The target is a nuclear transport factor 2 family protein from Actinomycetota, possibly a single domain of it. Its binding site is largely helical, bordered by loops and strands, and places a small hydrophobic patch among charged side chains.

Target sequence: MDQIVRDVIDAVRRQDWDVVKALLHPYPHWSEPGTAIRGRRNVLARLAAGPVPGPPDFHELRDGQVYRWTSS

Starting nanobody binder: QWQLVESGGGLVQAGGSLRLSCTASGFTVSNYLVGWYRQTAGNEREWVAFIKSSGSTVYADSVKGRFTISRDNAKNTVYLQMNSLKPEDTAVYYCATIDDDVDYNYEPFTYWGQGTPVTVSS

In silico complex, binder last:
Amino acid sequence: MDQIVRDVIDAVRRQDWDVVKALLHPYPHWSEPGTAIRGRRNVLARLAAGPVPGPPDFHELRDGQVYRWTSS
Amino acid sequence: QWQLVESGGGLVQAGGSLRLSCTASGFTVSNYLVGWYRQTAGNEREWVAFIKSSGSTVYADSVKGRFTISRDNAKNTVYLQMNSLKPEDTAVYYCATIDDDVDYNYEPFTYWGQGTPVTVSS
Repeated sequence: MDQIVRDVIDAVRRQDWDVVKALLHPYPHWSEPGTAIRGRRNVLARLAAGPVPGPPDFHELRDGQVYRWTSS
Repeated sequence: QWQLVESGGGLVQAGGSLRLSCTASGFTVSNYLVGWYRQTAGNEREWVAFIKSSGSTVYADSVKGRFTISRDNAKNTVYLQMNSLKPEDTAVYYCATIDDDVDYNYEPFTYWGQGTPVTVSS
């Protein structure tokens, strides 16, 4: 598992939203079965509501921040 | 205008130490999360260390025990003390912060400095 993916999941488990926010690109593309989310604020809202996400099938970084997170 | 200016980079031998500075203008560093990232040629940036508004600190696994992030509120400056430097710490180091004070809460931006290069020779 890529380090950045583990860092995000661990921060979500700790409910450390300042760190989660810092690890996300301002305009991420986050998709899960039945859900497609754009924007850091909207992704934070999904993460705060739960459940804690599992590792994605695909992710992409821009400027060291998660830009794409895709789970099937 | 929010700005971050990094300084303190340079050439240092492995095992050496270096202190980076990140001076902010347009905002008060103690009100936001401020952090350090680094980037090697051909790779994505990676986070290094964060200091939260509370003063709590978080470190990437690769630097724990060697690097210390700190803040001087009177100088509006965040520091990265880098000890026991290794050649793999060679990178351009960037300071960053997030602005999420907007009333509409739709524009959390990441602000970046211009970077300060660090070279660790063996």

Numbering runs sequentially along each chain, not by an antibody scheme. Every structure and binding outcome here is computed, not measured.

At the start, binder residues L33, W47, F50, V58 and I98 cover the target's hydrophobic V19, A22 and L23. Each variant is made from the incumbent, the best design so far, and compared with it.

## Variant 1

Problem: In the binder's CDR3, I98 rests against target K21 and A22, P108 grazes target P26 and R40, and T110 hydrogen-bonds to target Q65. How does I98K/P108W/T110N rate as a change to binding?

Solution: Very harmful, the prediction says, and the incumbent stays. No reliable pose emerges. Lysine beside target K21 may be repelled, but no swap is isolated.

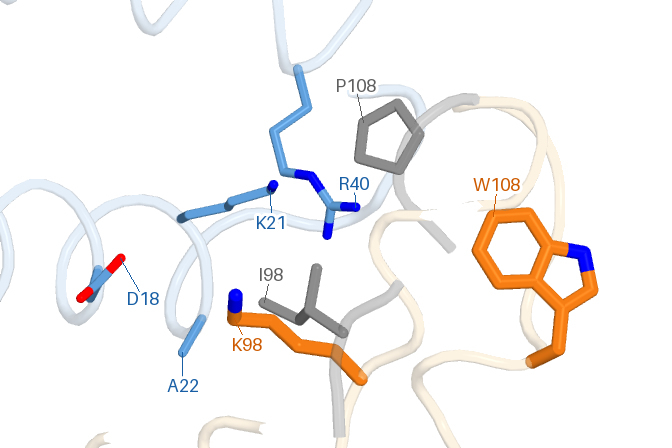
I98K and P108W near target K21, A22 and R40, with old side chains gray, new ones orange and target residues blue. Throughout, dashed lines are the polar contacts of just the one model drawn; only those that persist from model to model count as bonds in the text.

## Variant 2

Problem: Binder N105, in CDR3, has no lasting target contact. Does N105W improve binding, or is it a liability?

Solution: Neither; it is predicted to be neutral and is not kept. Tryptophan also finds no steady partner, which probably explains the tie.

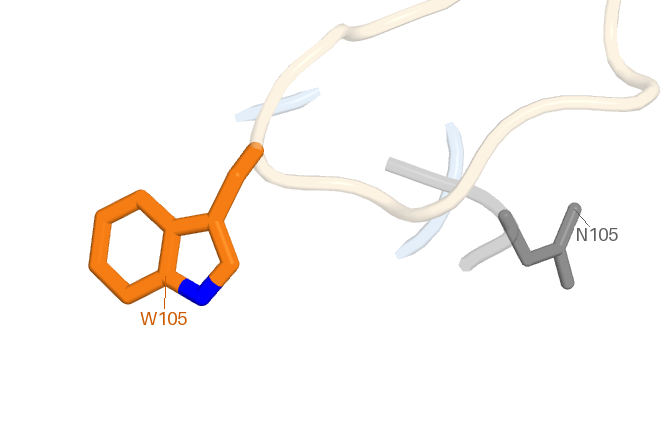
N105W, with the old binder laid onto the new pose and no target residue close enough to draw.

## Variant 3

Problem: Binder F50, in CDR2, covers target V19, A22 and L23. Binder Y106 has no steady partner, while T110 bonds to target Q65. True or false: F50M/Y106Q/T110Y would outperform the incumbent?

Solution: False; it is predicted to fall far short, with no dependable pose. Losing the ring over the hydrophobic patch or crowding target Q65 could be responsible.

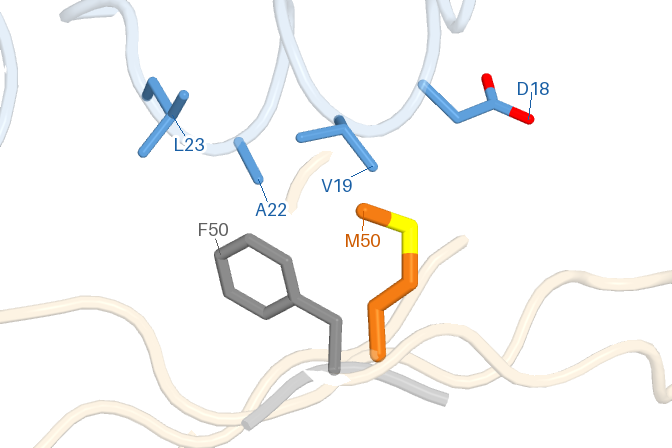
F50M beside target D18, V19, A22 and L23.

## Variant 4

Problem: Binder F109, in CDR3, just brushes target R40. Would you say F109H raises binding?

Solution: It does in the prediction, and becomes the incumbent. Histidine lightly contacts target P26 and R40. A smaller, polar ring may suit this charged edge, though such faint contacts hardly explain the gain.

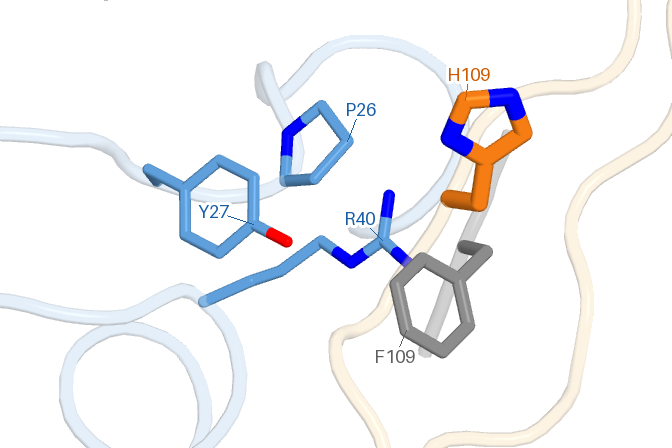
F109H with target P26, Y27 and R40.

## Variant 5

Problem: Binder K52, in CDR2, forms a salt bridge with target D16 and leans on target D18. How would you rate K52R?

Solution: Harmful to predicted binding, so lysine stays. Arginine bridges both aspartates, but binder L33 loses target A22 and binder F50 loses target L23. The bulkier group seems to gain its salt bridge at the expense of hydrophobic packing.

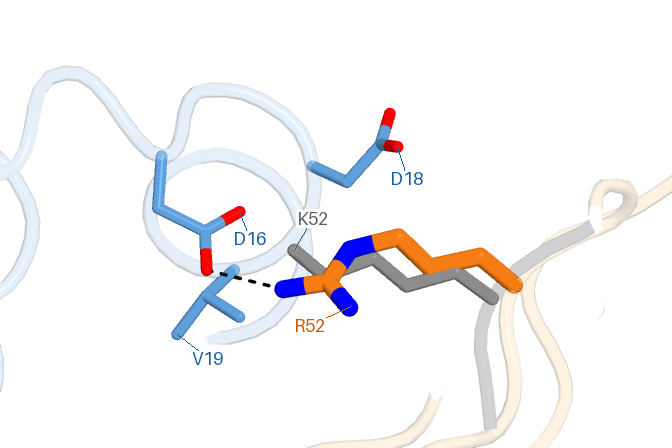
K52R with target D16, D18 and V19.

## Variant 6

Problem: Binder V58, in CDR2, meets target V19. In CDR3, D99 grazes target R40 and Y104 lies against target R41. Is V58I/D99E/Y104W an improvement or a liability?

Solution: A large predicted liability, and it is dropped. I58 still meets target V19, but E99 and W104 only skim target K21 and R41, respectively, and binder T110 loses its packing against target Q65. The larger side chains may fit less well, though blame cannot be assigned to one.

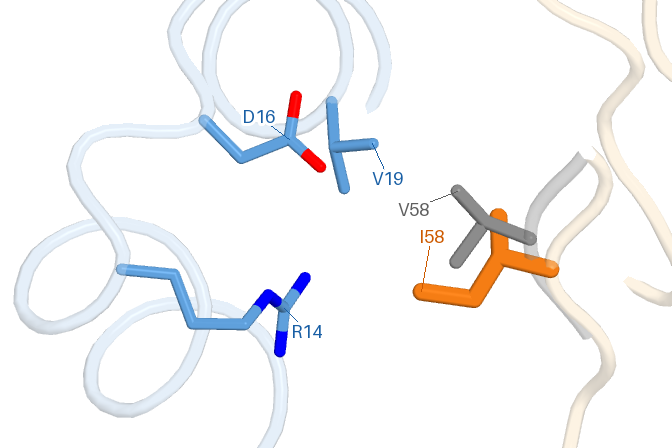
V58I near target R14, D16 and V19.

## Variant 7

Problem: In CDR3, D100 forms a salt bridge with target K21, while D103 brushes target R41 and Y104 rests against it. True or false: D100R/D103P/Y104E would beat the incumbent?

Solution: False; it is expected to underperform. P103 and E104 make backbone hydrogen bonds to target R41, but R100 scarcely reaches target K21, and binder K52 slips off target D18. Replacing an attractive charge pair with like charges may contribute.

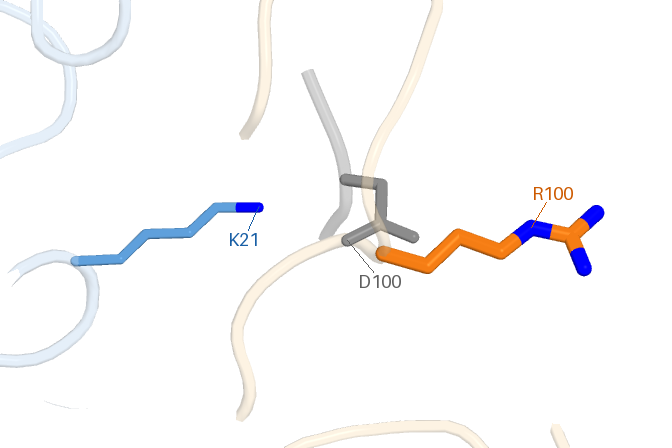
D100R beside target K21.

## Variant 8

Problem: Binder D101, in CDR3, makes a backbone hydrogen bond to target R41. Does D101E raise binding?

Solution: It doesn't; predicted binding is flat, and aspartate stays. Glutamate only grazes target R40 and R41. Keeping a negative charge near these arginines may cushion the loss of the bond.

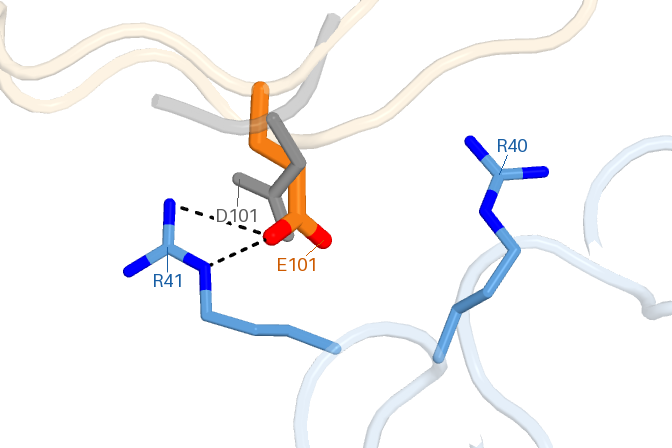
D101E with target R40 and R41.

## Variant 9

Problem: Binder K52 pairs with target D16 and lies against target D18. How does K52H rate?

Solution: Very harmful to modelled binding, and it is discarded. The binder cannot be placed with confidence. Histidine is shorter and mostly uncharged; taken with K52R, this suggests that both lysine's charge and its slim reach matter.

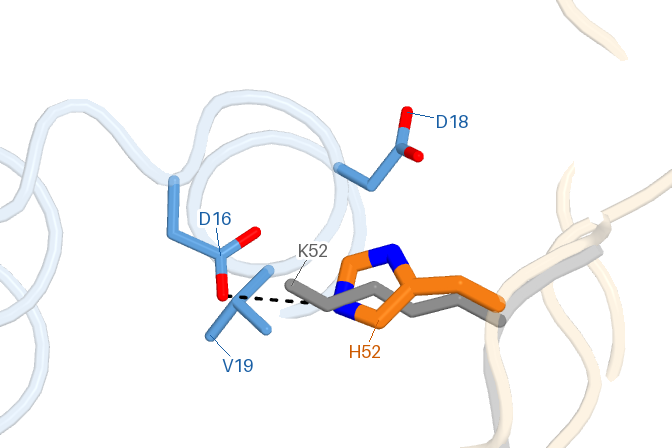
K52H with target D16, D18 and V19.

## Variant 10

Problem: Binder V102, in CDR3, has only glancing contact with target R41. Does V102D help binding or hurt it?

Solution: It improves predicted binding and is carried forward. D102 has no steady partner, while binder D101 settles against target K21 and binder D100 loses its salt bridge to that lysine. An acid may suit this basic neighborhood, but no direct contact explains the gain.

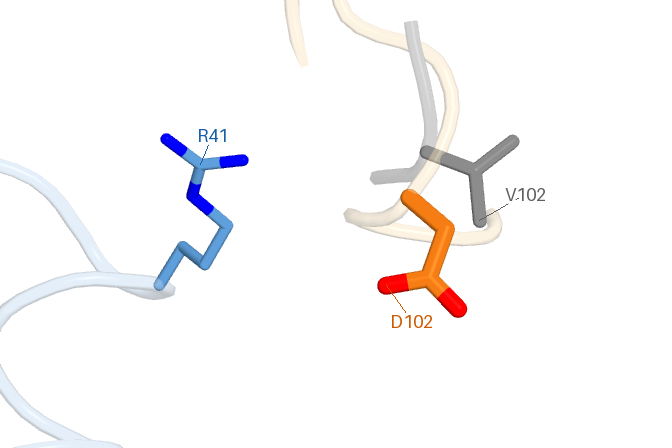
V102D near target R41.

## Variant 11

Problem: Binder T110 sits against target Q65 and hydrogen-bonds to it. True or false: T110I would outperform the incumbent?

Solution: False; it is predicted to do far worse, and no trustworthy pose forms. Isoleucine keeps the branching but replaces the hydroxyl with a larger nonpolar group. A compact hydrogen-bonding side chain seems important, consistent with the variants containing T110N and T110Y.

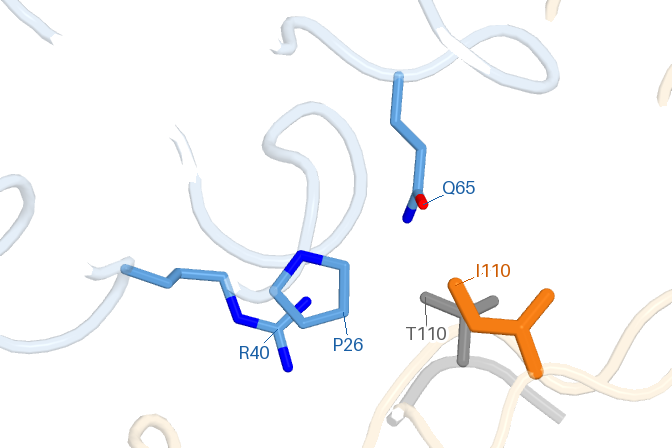
T110I with target P26, R40 and Q65.

## Variant 12

Problem: Binder D100 now only skims target K21. Would you say D100G raises binding?

Solution: It doesn't; it lowers predicted binding, and the incumbent holds. Glycine makes a backbone hydrogen bond to target K21, but binder D101 loses its salt bridge with target R40. In this sequence, the added flexibility may let the loop settle less favorably.

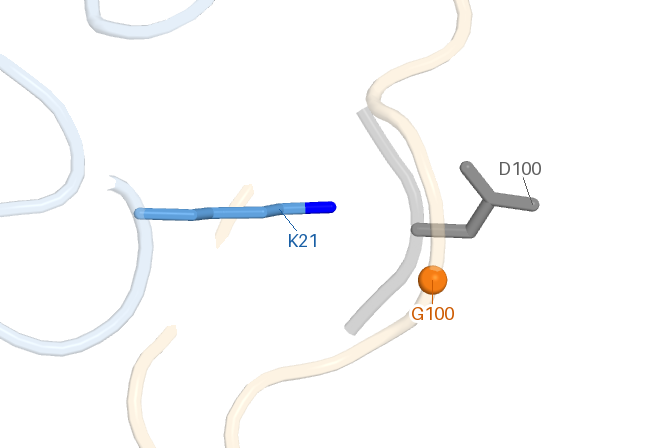
D100G beside target K21.

## Variant 13

Problem: Binder T28, in CDR1, has no stable target contact. Binder D99 makes a backbone hydrogen bond to target K21 and a salt bridge with target R40, and binder D100 grazes that lysine. How would you rate T28L/D99H/D100G?

Solution: Beneficial, by prediction, and it becomes the incumbent. L28 has no steady partner and H99 merely brushes target R40, but G100 makes a backbone hydrogen bond to target R41. Binder D101 gains packing against target R40 and L44, and binder D102 forms a salt bridge with target K21. Since D100G alone hurts, its companions matter; neighboring H99 plausibly helps the loop rearrange.

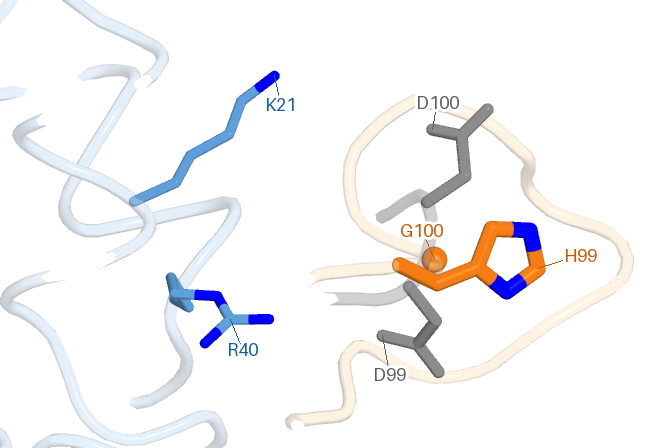
D99H and D100G with target K21 and R40.

## Variant 14

Problem: Binder G100 has a backbone hydrogen bond to target R41. Does the reverse swap, G100D, improve binding, or is it a liability?

Solution: It's a predicted liability, so glycine stays. D100 forms a salt bridge with target K21, but binder D102 loses its own, and binder D103 and Y106 lose their backbone bonds to target R41. In this background, glycine probably permits a loop shape that serves several neighbors.

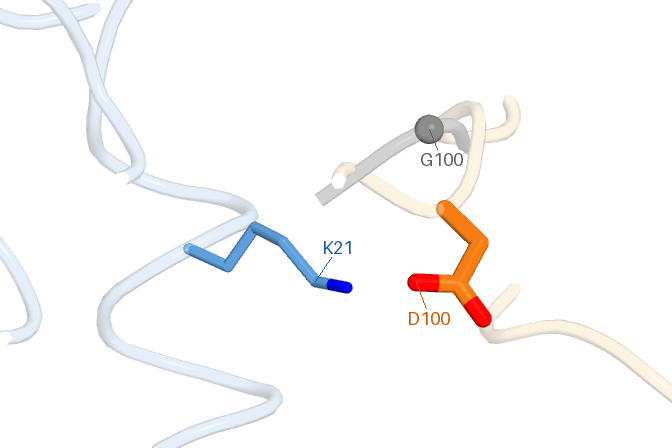
G100D beside target K21.

## Variant 15

Problem: Binder D101 nestles among target K21, R40 and L44, with a salt bridge to R40 and a backbone hydrogen bond to target R41. True or false: D101Y would beat the incumbent?

Solution: False; its computed binding is far worse. Tyrosine holds no steady contact, and binder G100, D103 and Y104 lose interactions with target R41, although binder P108 gains target Y27. This basic niche appears to suit an acid much better than a bulky neutral ring.

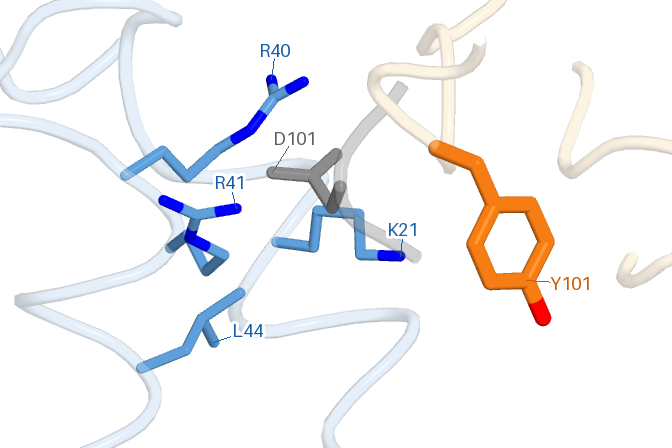
D101Y with target K21, R40, R41 and L44.

## Variant 16

Problem: Binder Y106, in CDR3, makes a backbone hydrogen bond to target R41. Does Y106L raise binding?

Solution: It doesn't; modelled binding is about level, and tyrosine stays. Leucine keeps the backbone bond, suggesting that the ring contributes little.

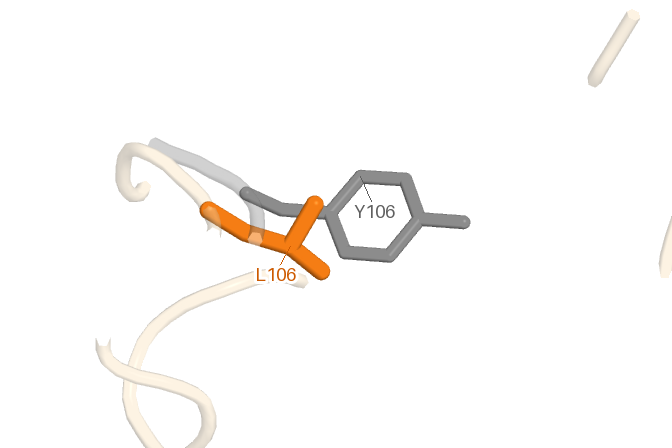
Y106L, with no target residue near enough to draw.

## Variant 17

Problem: Binder F50 covers target V19, A22 and L23, binder I98 meets target K21 and A22, and binder D103 has a backbone bond to target R41. How does F50M/I98W/D103Q rate?

Solution: Very harmful in the prediction, and it is set aside. W98 keeps both partners and adds a hydrogen bond to the backbone of target A22. However, M50 loses target L23, Q103 only grazes target R41, and binder G100, D101 and Y104 lose interactions with that arginine. These losses probably outweigh the new bond, though the swaps' effects cannot be separated.

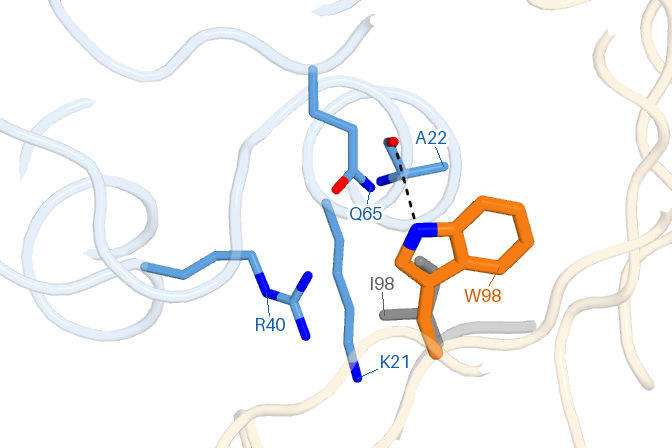
I98W with target K21, A22, R40 and Q65.

## The resulting design

The best design is variant 13, which carries T28L/D99H/D100G/V102D/F109H relative to the start. It is predicted to bind far better than the starting nanobody, with a confidently modelled interface.

Final sequence: QWQLVESGGGLVQAGGSLRLSCTASGFLVSNYLVGWYRQTAGNEREWVAFIKSSGSTVYADSVKGRFTISRDNAKNTVYLQMNSLKPEDTAVYYCATIHGDDDYNYEPHTYWGQGTPVTVSS

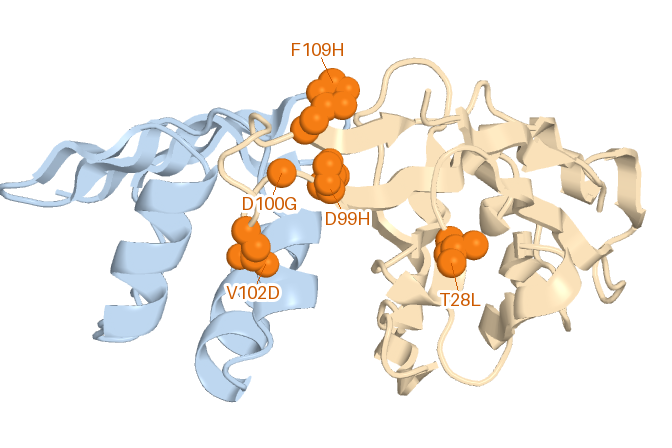
The final complex, with the target pale blue, the binder pale orange and side chains that differ from the start as orange spheres.

The predictions favor a binder that covers target V19, A22 and L23 with hydrophobic side chains, here L33, W47, F50, V58 and I98. Its framework adds support that no swap tests, including Y37 against target A22 and W112 against target D63 and Q65. On the flanks, the predictions prefer lysine at binder position 52 for target D16 and D18, and threonine at 110 for target Q65.

Toward the target's basic K21, R40 and R41, they favor a CDR3 with acids at 101 and 102, histidine at 109, and a backbone able to hydrogen-bond to the arginines. Glycine at 100 helps alongside L28 and H99 but hurts without them. Binder positions 105 and 106 tolerate the single swaps tried.

The predictions argue against replacing binder K52 or T110, putting a bulky ring at 101, or adding a polar bond at the cost of existing packing. Combinations that alter binder F50 or I98 also fare badly, although neither position is tested alone.